# Designing a minibinder against translation initiation factor IF-1

The target is bacterial IF-1, a small protein that helps the ribosome begin translation.

Target sequence: MRIHQRAIVLQVLKGGTFRCHLRDNENHEVNAYPCGNMRRHRIVLCAGDEVTVELSPYDLERGRVIWRQSVE

Starting binder, 89 residues: PSIREIVRGLIPKAKEEIRELRNALSRGEDTRKLRKEAARVDVLLLLMKQMLEEDDEGEESGEYRRLLREIDELERALKELEREIDNAQ

Here is the predicted structure of the unmutated complex.
């Protein structure tokens, strides 16, 4: 069971993961890894990027980045 | 298990976490730590509500409404606790 939440990248970590906080709950941080499609297409994430992460109610501190929000 | 069964099973977990937060606050634990733990429970409750909203089997059932009421009660209790944490710093 996976639920999607919007998050803001705070820091790019060694090993290709990202420290993020939820957009609507800045006190909740998530360590997220990029989905396979993002890895294959070498999508670059930077601090400040808004992303969509998959979360599980069984492990709220880890997630999977599935989408980078377009900058307008 | 069904979405309702998953949410039903998470209710006791959320209740326990709120109780532990209240106990930790009364012991005078670090409010920065408590604020982060409360934020995590906020996320848990949010996900439980989103899961229920996606459960097309049960929107008009008494079980759906009961679970939603329990989650709403927990959200209110958590909001009160968050105010207490902010006031303690």
């Amino acid at each position: 069971m996976r639920i999607h939440q919007r998050a803001i990248v705070l820091q790019v970590l060694k090993g290709g993961t990202f420290r993020c906080h939820l957009r609507d709950n800045e006190n909740h941080e998530v360590n997220a890894y990029p989905c396979g499609n993002m890895r294959r297409h070498r999508i670059v994430l930077c601090a400040g990027d808004e992303v969509t992460v998959e979360l599980s109610p069984y492990d709220l501190e880890r997630g999977r980045v599935i989408w980078r929000q377009s900058v307008e | 298990p069904s979405i309702r069964e998953i949410v039903r099973g998470l209710i006791p977990k959320a209740k326990e976490e709120i109780r532990e937060l209240r106990n930790a606050l009364s012991r005078g634990e670090d409010t920065r730590k408590l604020r982060k733990e409360a934020a995590r429970v906020d996320v848990l409750l949010l996900l439980m509500k989103q899961m229920l909203e996606e459960d097309d089997e049960g929107e008009e059932s008494g079980e759906y409404r009961r679970l939603l009421r329990e989650i709403d009660e927990l959200e209110r209790a958590l909001k009160e606790l968050e105010r207490e944490i902010d006031n303690a710093q």

The site on the target combines strand residues, including Ile3, Gln5, Leu22 and His28, with loop residues, including Met1, Asn25, Asn27, Pro57, Tyr58, Leu60 and Glu61. The binder faces it with helices 1 and 2.

All structures and changes in binding here come from computation, not from measurement. Each candidate is made from, and compared with, the best design so far, called the template.

## 1. What do Arg35Lys, Arg40Gln and Met51Arg do together?

Computed binding goes down sharply, and the candidate cannot be placed reliably on the target. All three mutations lie in helix 2. In the template, Arg35 grazes target Asn27, Arg40 forms a salt bridge with target Glu61, and Met51 rests against target Met1, Ile3 and Pro57. Removing the bridging charge and putting a charge into a nonpolar patch are both plausible causes.

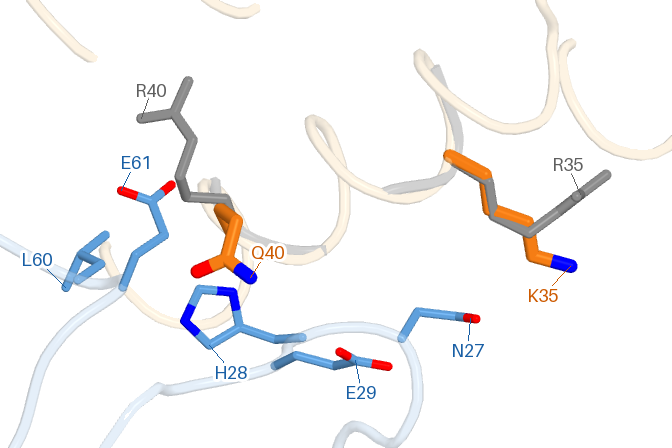
Arg40Gln and Arg35Lys are laid onto the template's pose near target Asn27, His28 and Glu61, with old side chains gray, new ones orange and target residues blue. Dashes in these pictures mark polar contacts in a single prediction; the description keeps to bonds found in a majority of the models.

## 2. How does Ala39Met fare?

This mutation sends computed binding far down. Ala39, in helix 2, sits against target Asn27 and His28 while its backbone hydrogen-bonds to target Asn25. No dependable complex emerges with methionine, which probably needs more room than this close approach allows.

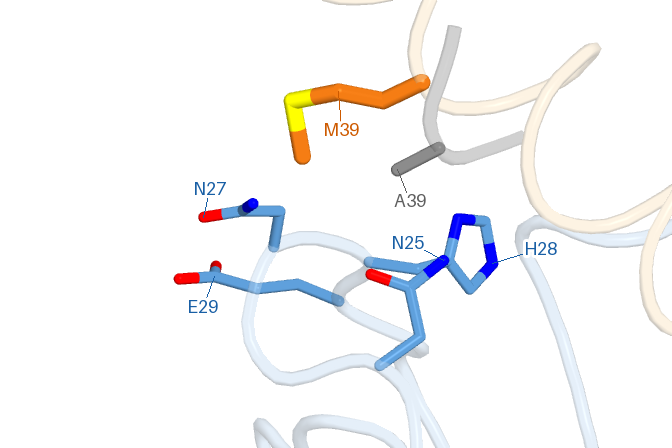
Ala39Met is shown beside target Asn25, Asn27 and His28.

## 3. What follows from Gln50Ile?

Computed binding goes up, and this candidate becomes the template. Gln50, in helix 2, lies against target Ile3 and hydrogen-bonds to target Gln5. Isoleucine keeps only the Ile3 contact, and binder Leu44 loses touch with target Pro57. A better nonpolar match with target Ile3 seems to outweigh those losses.

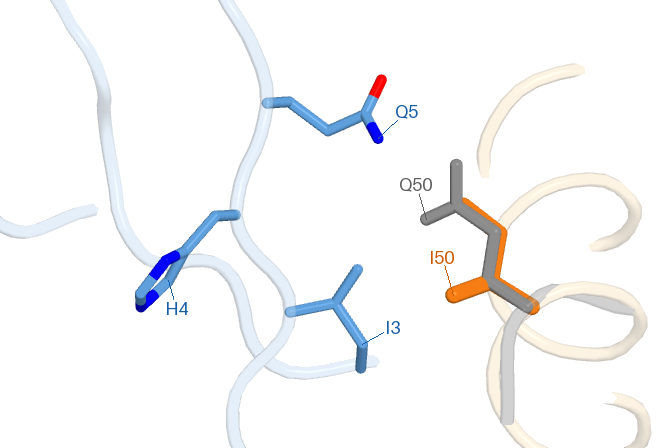
Gln50Ile appears with target Ile3, His4 and Gln5.

## 4. Do Lys36Tyr, Leu46Asn and Met51Leu help or hurt?

They bring computed binding down steeply, leaving no trustworthy pose. In the template's helix 2, Lys36 only brushes target Asn27, and Leu46 target Gln5. Met51 is more fully engaged, so its replacement is a suspect, although asparagine at 46 could also weaken the helix.

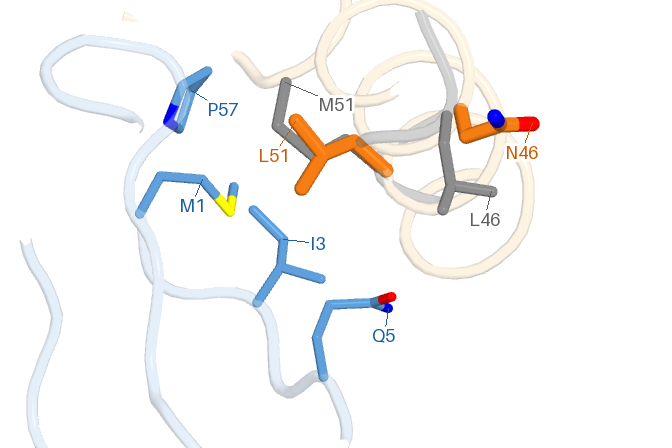
Met51Leu and Leu46Asn are laid onto the template's pose by target Met1, Ile3, Gln5 and Pro57.

## 5. What happens with Leu10Phe and Lys49Arg?

Computed binding goes up, and both mutations are carried forward. In the template, Leu10 of helix 1 touches only target Pro57, whereas phenylalanine also reaches target Tyr58. Binder Leu47 meanwhile trades target Gln5 for Pro57. Aromatic rings pack well against proline and tyrosine, and position 49 in helix 2 has no lasting contact either way. Phe10 is thus the likelier contributor, though it is not tested alone.

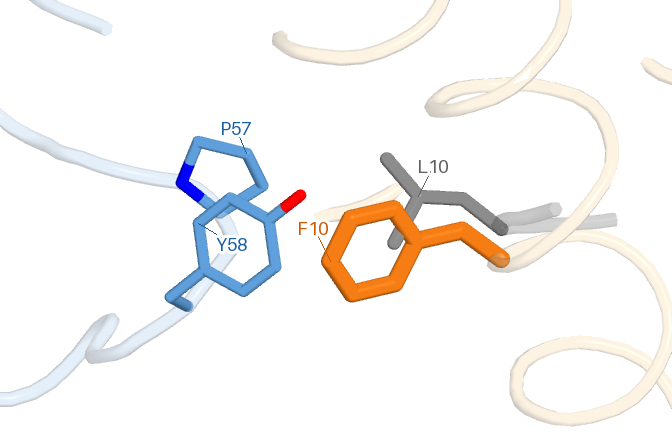
Leu10Phe is drawn next to target Pro57 and Tyr58.

## 6. What is the effect of Leu47Ile?

It takes computed binding down. Both side chains reach from helix 2 to target Ile3 and Pro57, so the contacts do not explain the drop. Isoleucine branches closer to the backbone, which may suit the helix or the local packing less well.

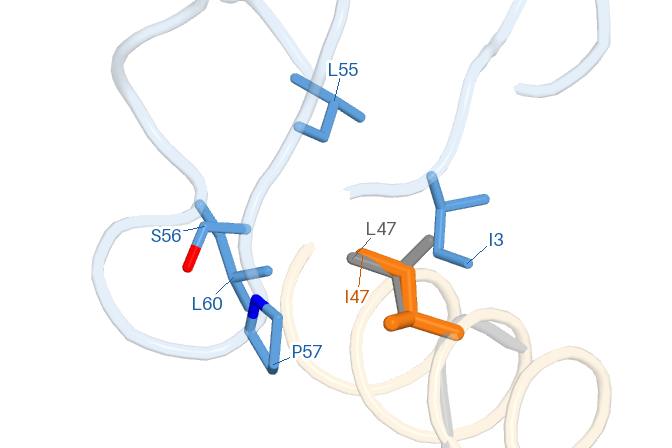
Leu47Ile is shown among target Ile3, Leu55, Ser56, Pro57 and Leu60.

## 7. Where do Phe10Tyr, Arg35Thr and Met51Leu lead?

Computed binding goes down a long way. Tyr10 keeps the ring's contacts and adds a hydrogen bond to the backbone of target Pro57, while Thr35, like arginine, meets target Asn27. Leu51 still touches target Met1 and Ile3 but no longer Pro57. Leucine's shorter reach may be costly, but so may fitting in the tyrosine hydroxyl.

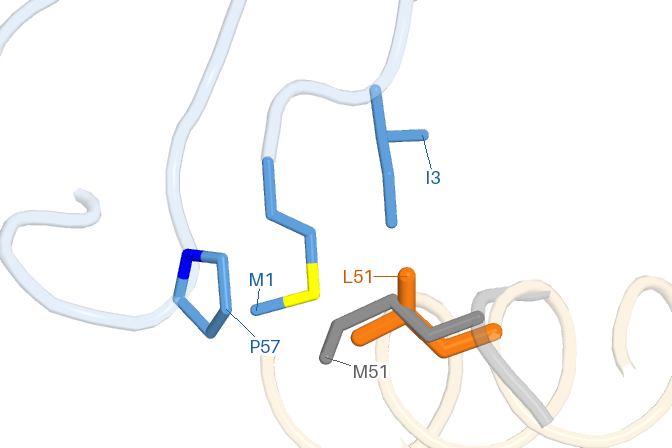
Met51Leu appears beside target Met1, Ile3 and Pro57.

## 8. How do Phe10Leu and Ile50Val compare with the template?

With this pair, computed binding goes down. Leu10 holds on to target Pro57 but loses Tyr58, and Val50 meets target Ile3 with a smaller side chain. Both trim the nonpolar surface offered to the target, and either could account for the decline.

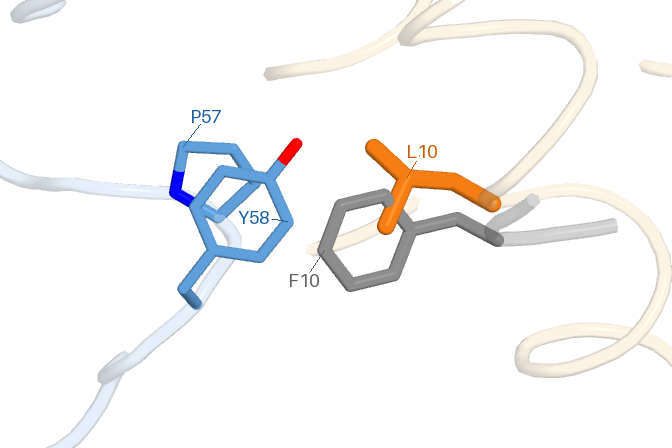
Phe10Leu is shown with target Pro57 and Tyr58.

## 9. What comes of Glu29Ala and Tyr64Lys?

Computed binding stays about level, and the template is retained. Binder position 29 lies in a loop and position 64 in helix 3. Neither has a persistent target contact before or after, which probably explains the result.

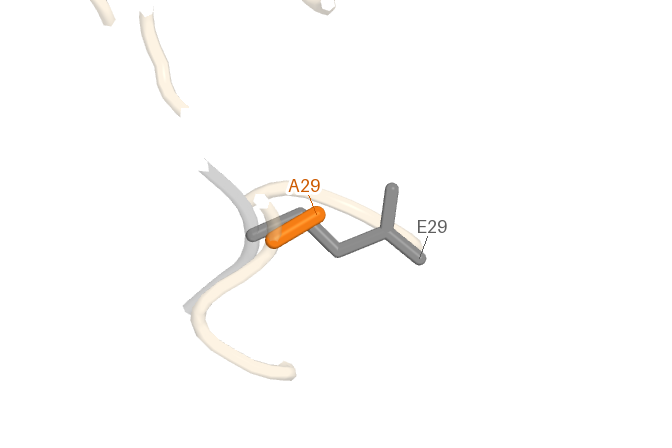
The binder's Glu29Ala is shown with no target residue near enough to draw.

## 10. Which way does Leu47Val move the prediction?

Computed binding goes down. Valine still meets target Ile3 and Pro57, while target Leu60 exchanges its contact with binder Arg40 for one with Val43. Valine and isoleucine both branch at the first side-chain carbon and both fall short, suggesting that position 47 needs leucine's shape as well as its nonpolar character.

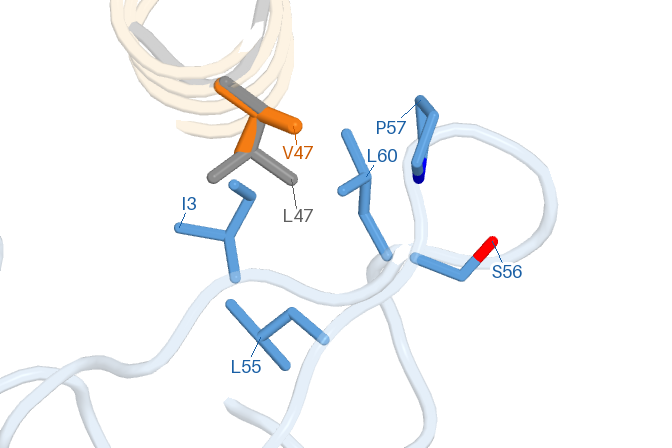
Leu47Val is drawn among target Ile3, Leu55, Ser56, Pro57 and Leu60.

## 11. What do Ile3Met, Phe10Met and Leu44Phe bring?

They drive computed binding far down, and the binder's placement becomes uncertain. In the template, binder Ile3 in helix 1 skims target Met1, Phe10 covers target Pro57 and Tyr58, and Leu44 in helix 2 meets target Leu60. The replacements are all nonpolar, so shape is a likely problem, perhaps the missing ring at 10 or crowding at 44.

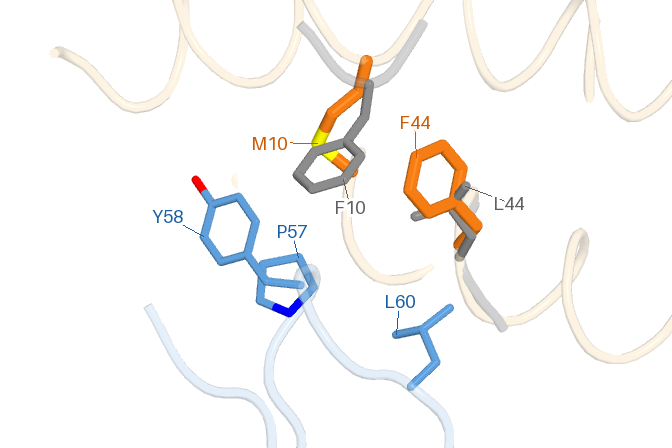
Leu44Phe and Phe10Met appear near target Pro57, Tyr58 and Leu60.

## 12. How do Arg35Thr, Asp42Ser and Met48Leu turn out?

Computed binding goes up, and all three helix 2 mutations join the template. Thr35 keeps the contact with target Asn27, Ser42 grazes target Asn25 as aspartate does, and Leu48 gains a faint touch on target Pro57.

Their neighbors change more: binder Val43 now reaches target Asn25, and Leu47 adds target Leu55 and Ser56. The helix may settle more snugly, though no single mutation can take the credit. Thr35 also now looks an unlikely cause of the fall in candidate 7.

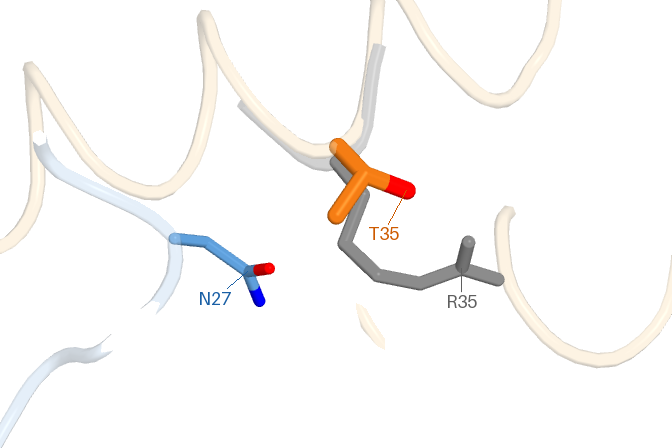
Arg35Thr is shown beside target Asn27.

## 13. What results from Glu70Gln and Ala77Arg?

Computed binding holds roughly steady, so neither mutation is kept. Both make helix 3 more positive, but neither the old nor the new side chains engage the target consistently.

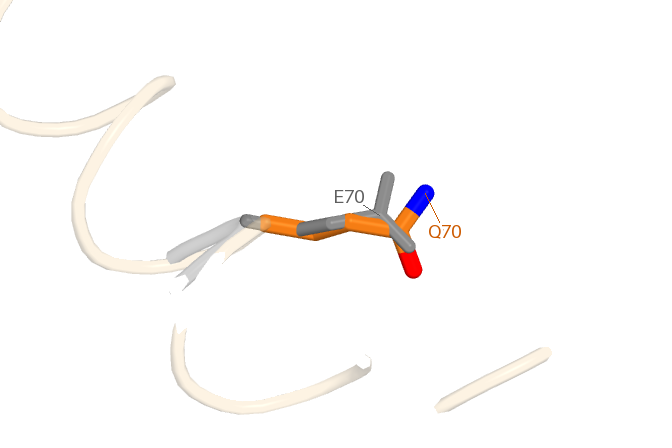
Glu70Gln appears with no target residue in drawing range.

## 14. What happens with Ala39Arg and Arg40Lys?

Computed binding goes down heavily. Arg39 gains a hydrogen bond to target Asn27 and a salt bridge to target Glu29, but gives up alanine's backbone bond to Asn25 and its contact with His28. Lys40 preserves the bridge to target Glu61 but loses arginine's packing against target His28 and Leu60.

Nearby, binder Ser42 and Leu46 pick up target His28, while Val43 leaves target Leu22 and Asn25, and Thr35 leaves target Asn27. The new interactions apparently cannot repay the disturbed fit, in line with the result for methionine at 39.

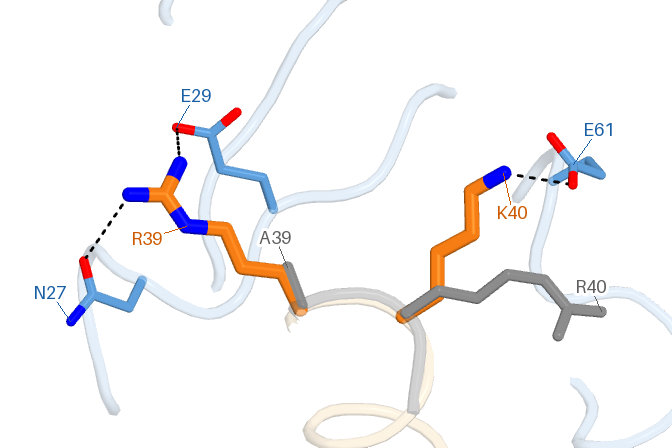
Ala39Arg and Arg40Lys are shown by target Asn27, Glu29 and Glu61, with the old binder laid onto the new pose.

## 15. How do Gly9Pro, Glu60Asp and Tyr64Lys fare?

They leave computed binding essentially unchanged, and the template stands. These binder positions lie in helix 1, a loop and helix 3, respectively, and none holds a stable target contact. Proline can disrupt a helix, and binder Leu47 does lose target Ser56, but no clear cost appears.

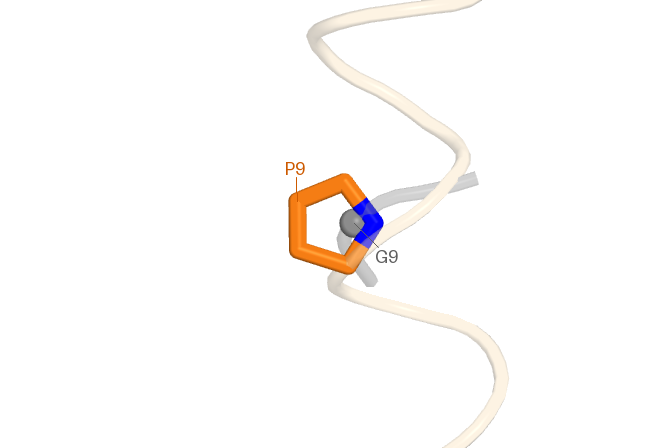
Gly9Pro is shown with no target residue close enough to include.

## 16. What do Phe10Lys and Thr35Tyr do?

Computed binding goes down markedly. Lys10 touches target Tyr58 but loses Pro57, and Tyr35 makes only glancing contact with target Asn27. Binder Val43 also parts from target Asn25, and Leu47 from target Ser56. A flexible, charged chain is probably a poor substitute for the ring at 10, although the tyrosine may share the blame.

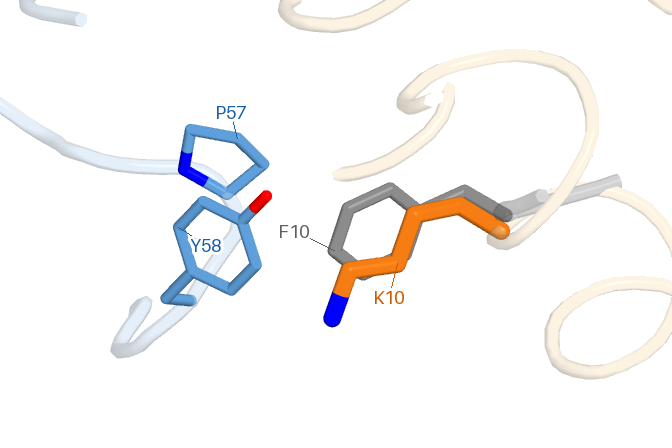
Phe10Lys is drawn with target Pro57 and Tyr58.

## The resulting design

Candidate 12 is the best overall, with computed binding far above that of the start. It carries Leu10Phe, Arg35Thr, Asp42Ser, Met48Leu, Lys49Arg and Gln50Ile, and its interface is predicted with confidence.

Final sequence: PSIREIVRGFIPKAKEEIRELRNALSRGEDTRKLTKEAARVSVLLLLLRIMLEEDDEGEESGEYRRLLREIDELERALKELEREIDNAQ

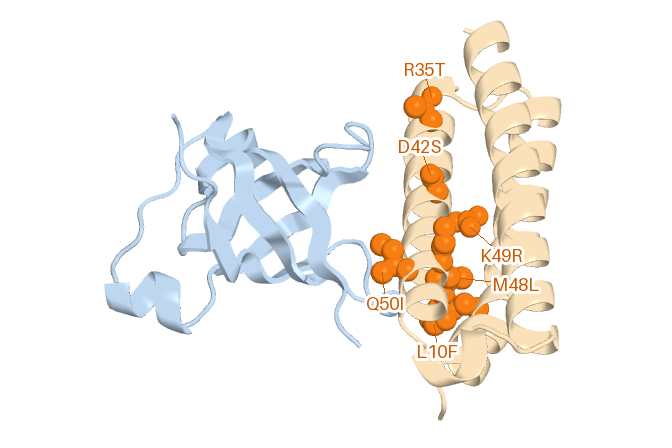
The whole final complex shows the target in pale blue, the binder in pale orange and the side chains that differ from the start as orange spheres.

## What this target wants from a binder

The predictions favor well-shaped nonpolar side chains over target Met1, Ile3, Pro57 and Tyr58. On the binder, that means isoleucine at 50, leucine at 47 and, judging from combined mutations, phenylalanine at 10 and methionine at 51. Binder Ile3, Ile6 and Leu44 complete this surface.

Around target Asn25, Asn27 and His28, they favor a close approach by helix 2, with a small alanine at 39 and Val43 alongside. Binder Arg40 supplies both packing and a salt bridge to target Glu61. Binder Thr35, Ser42 and Leu48 are favored as a group.

The predictions argue against bulk at 39 and branching near the backbone at 47. Less directly, they also discourage replacing Phe10, Arg40 or Met51. Extra hydrogen bonds or salt bridges do not ensure better computed binding when packing is lost, and the candidates altered only away from the interface make little difference.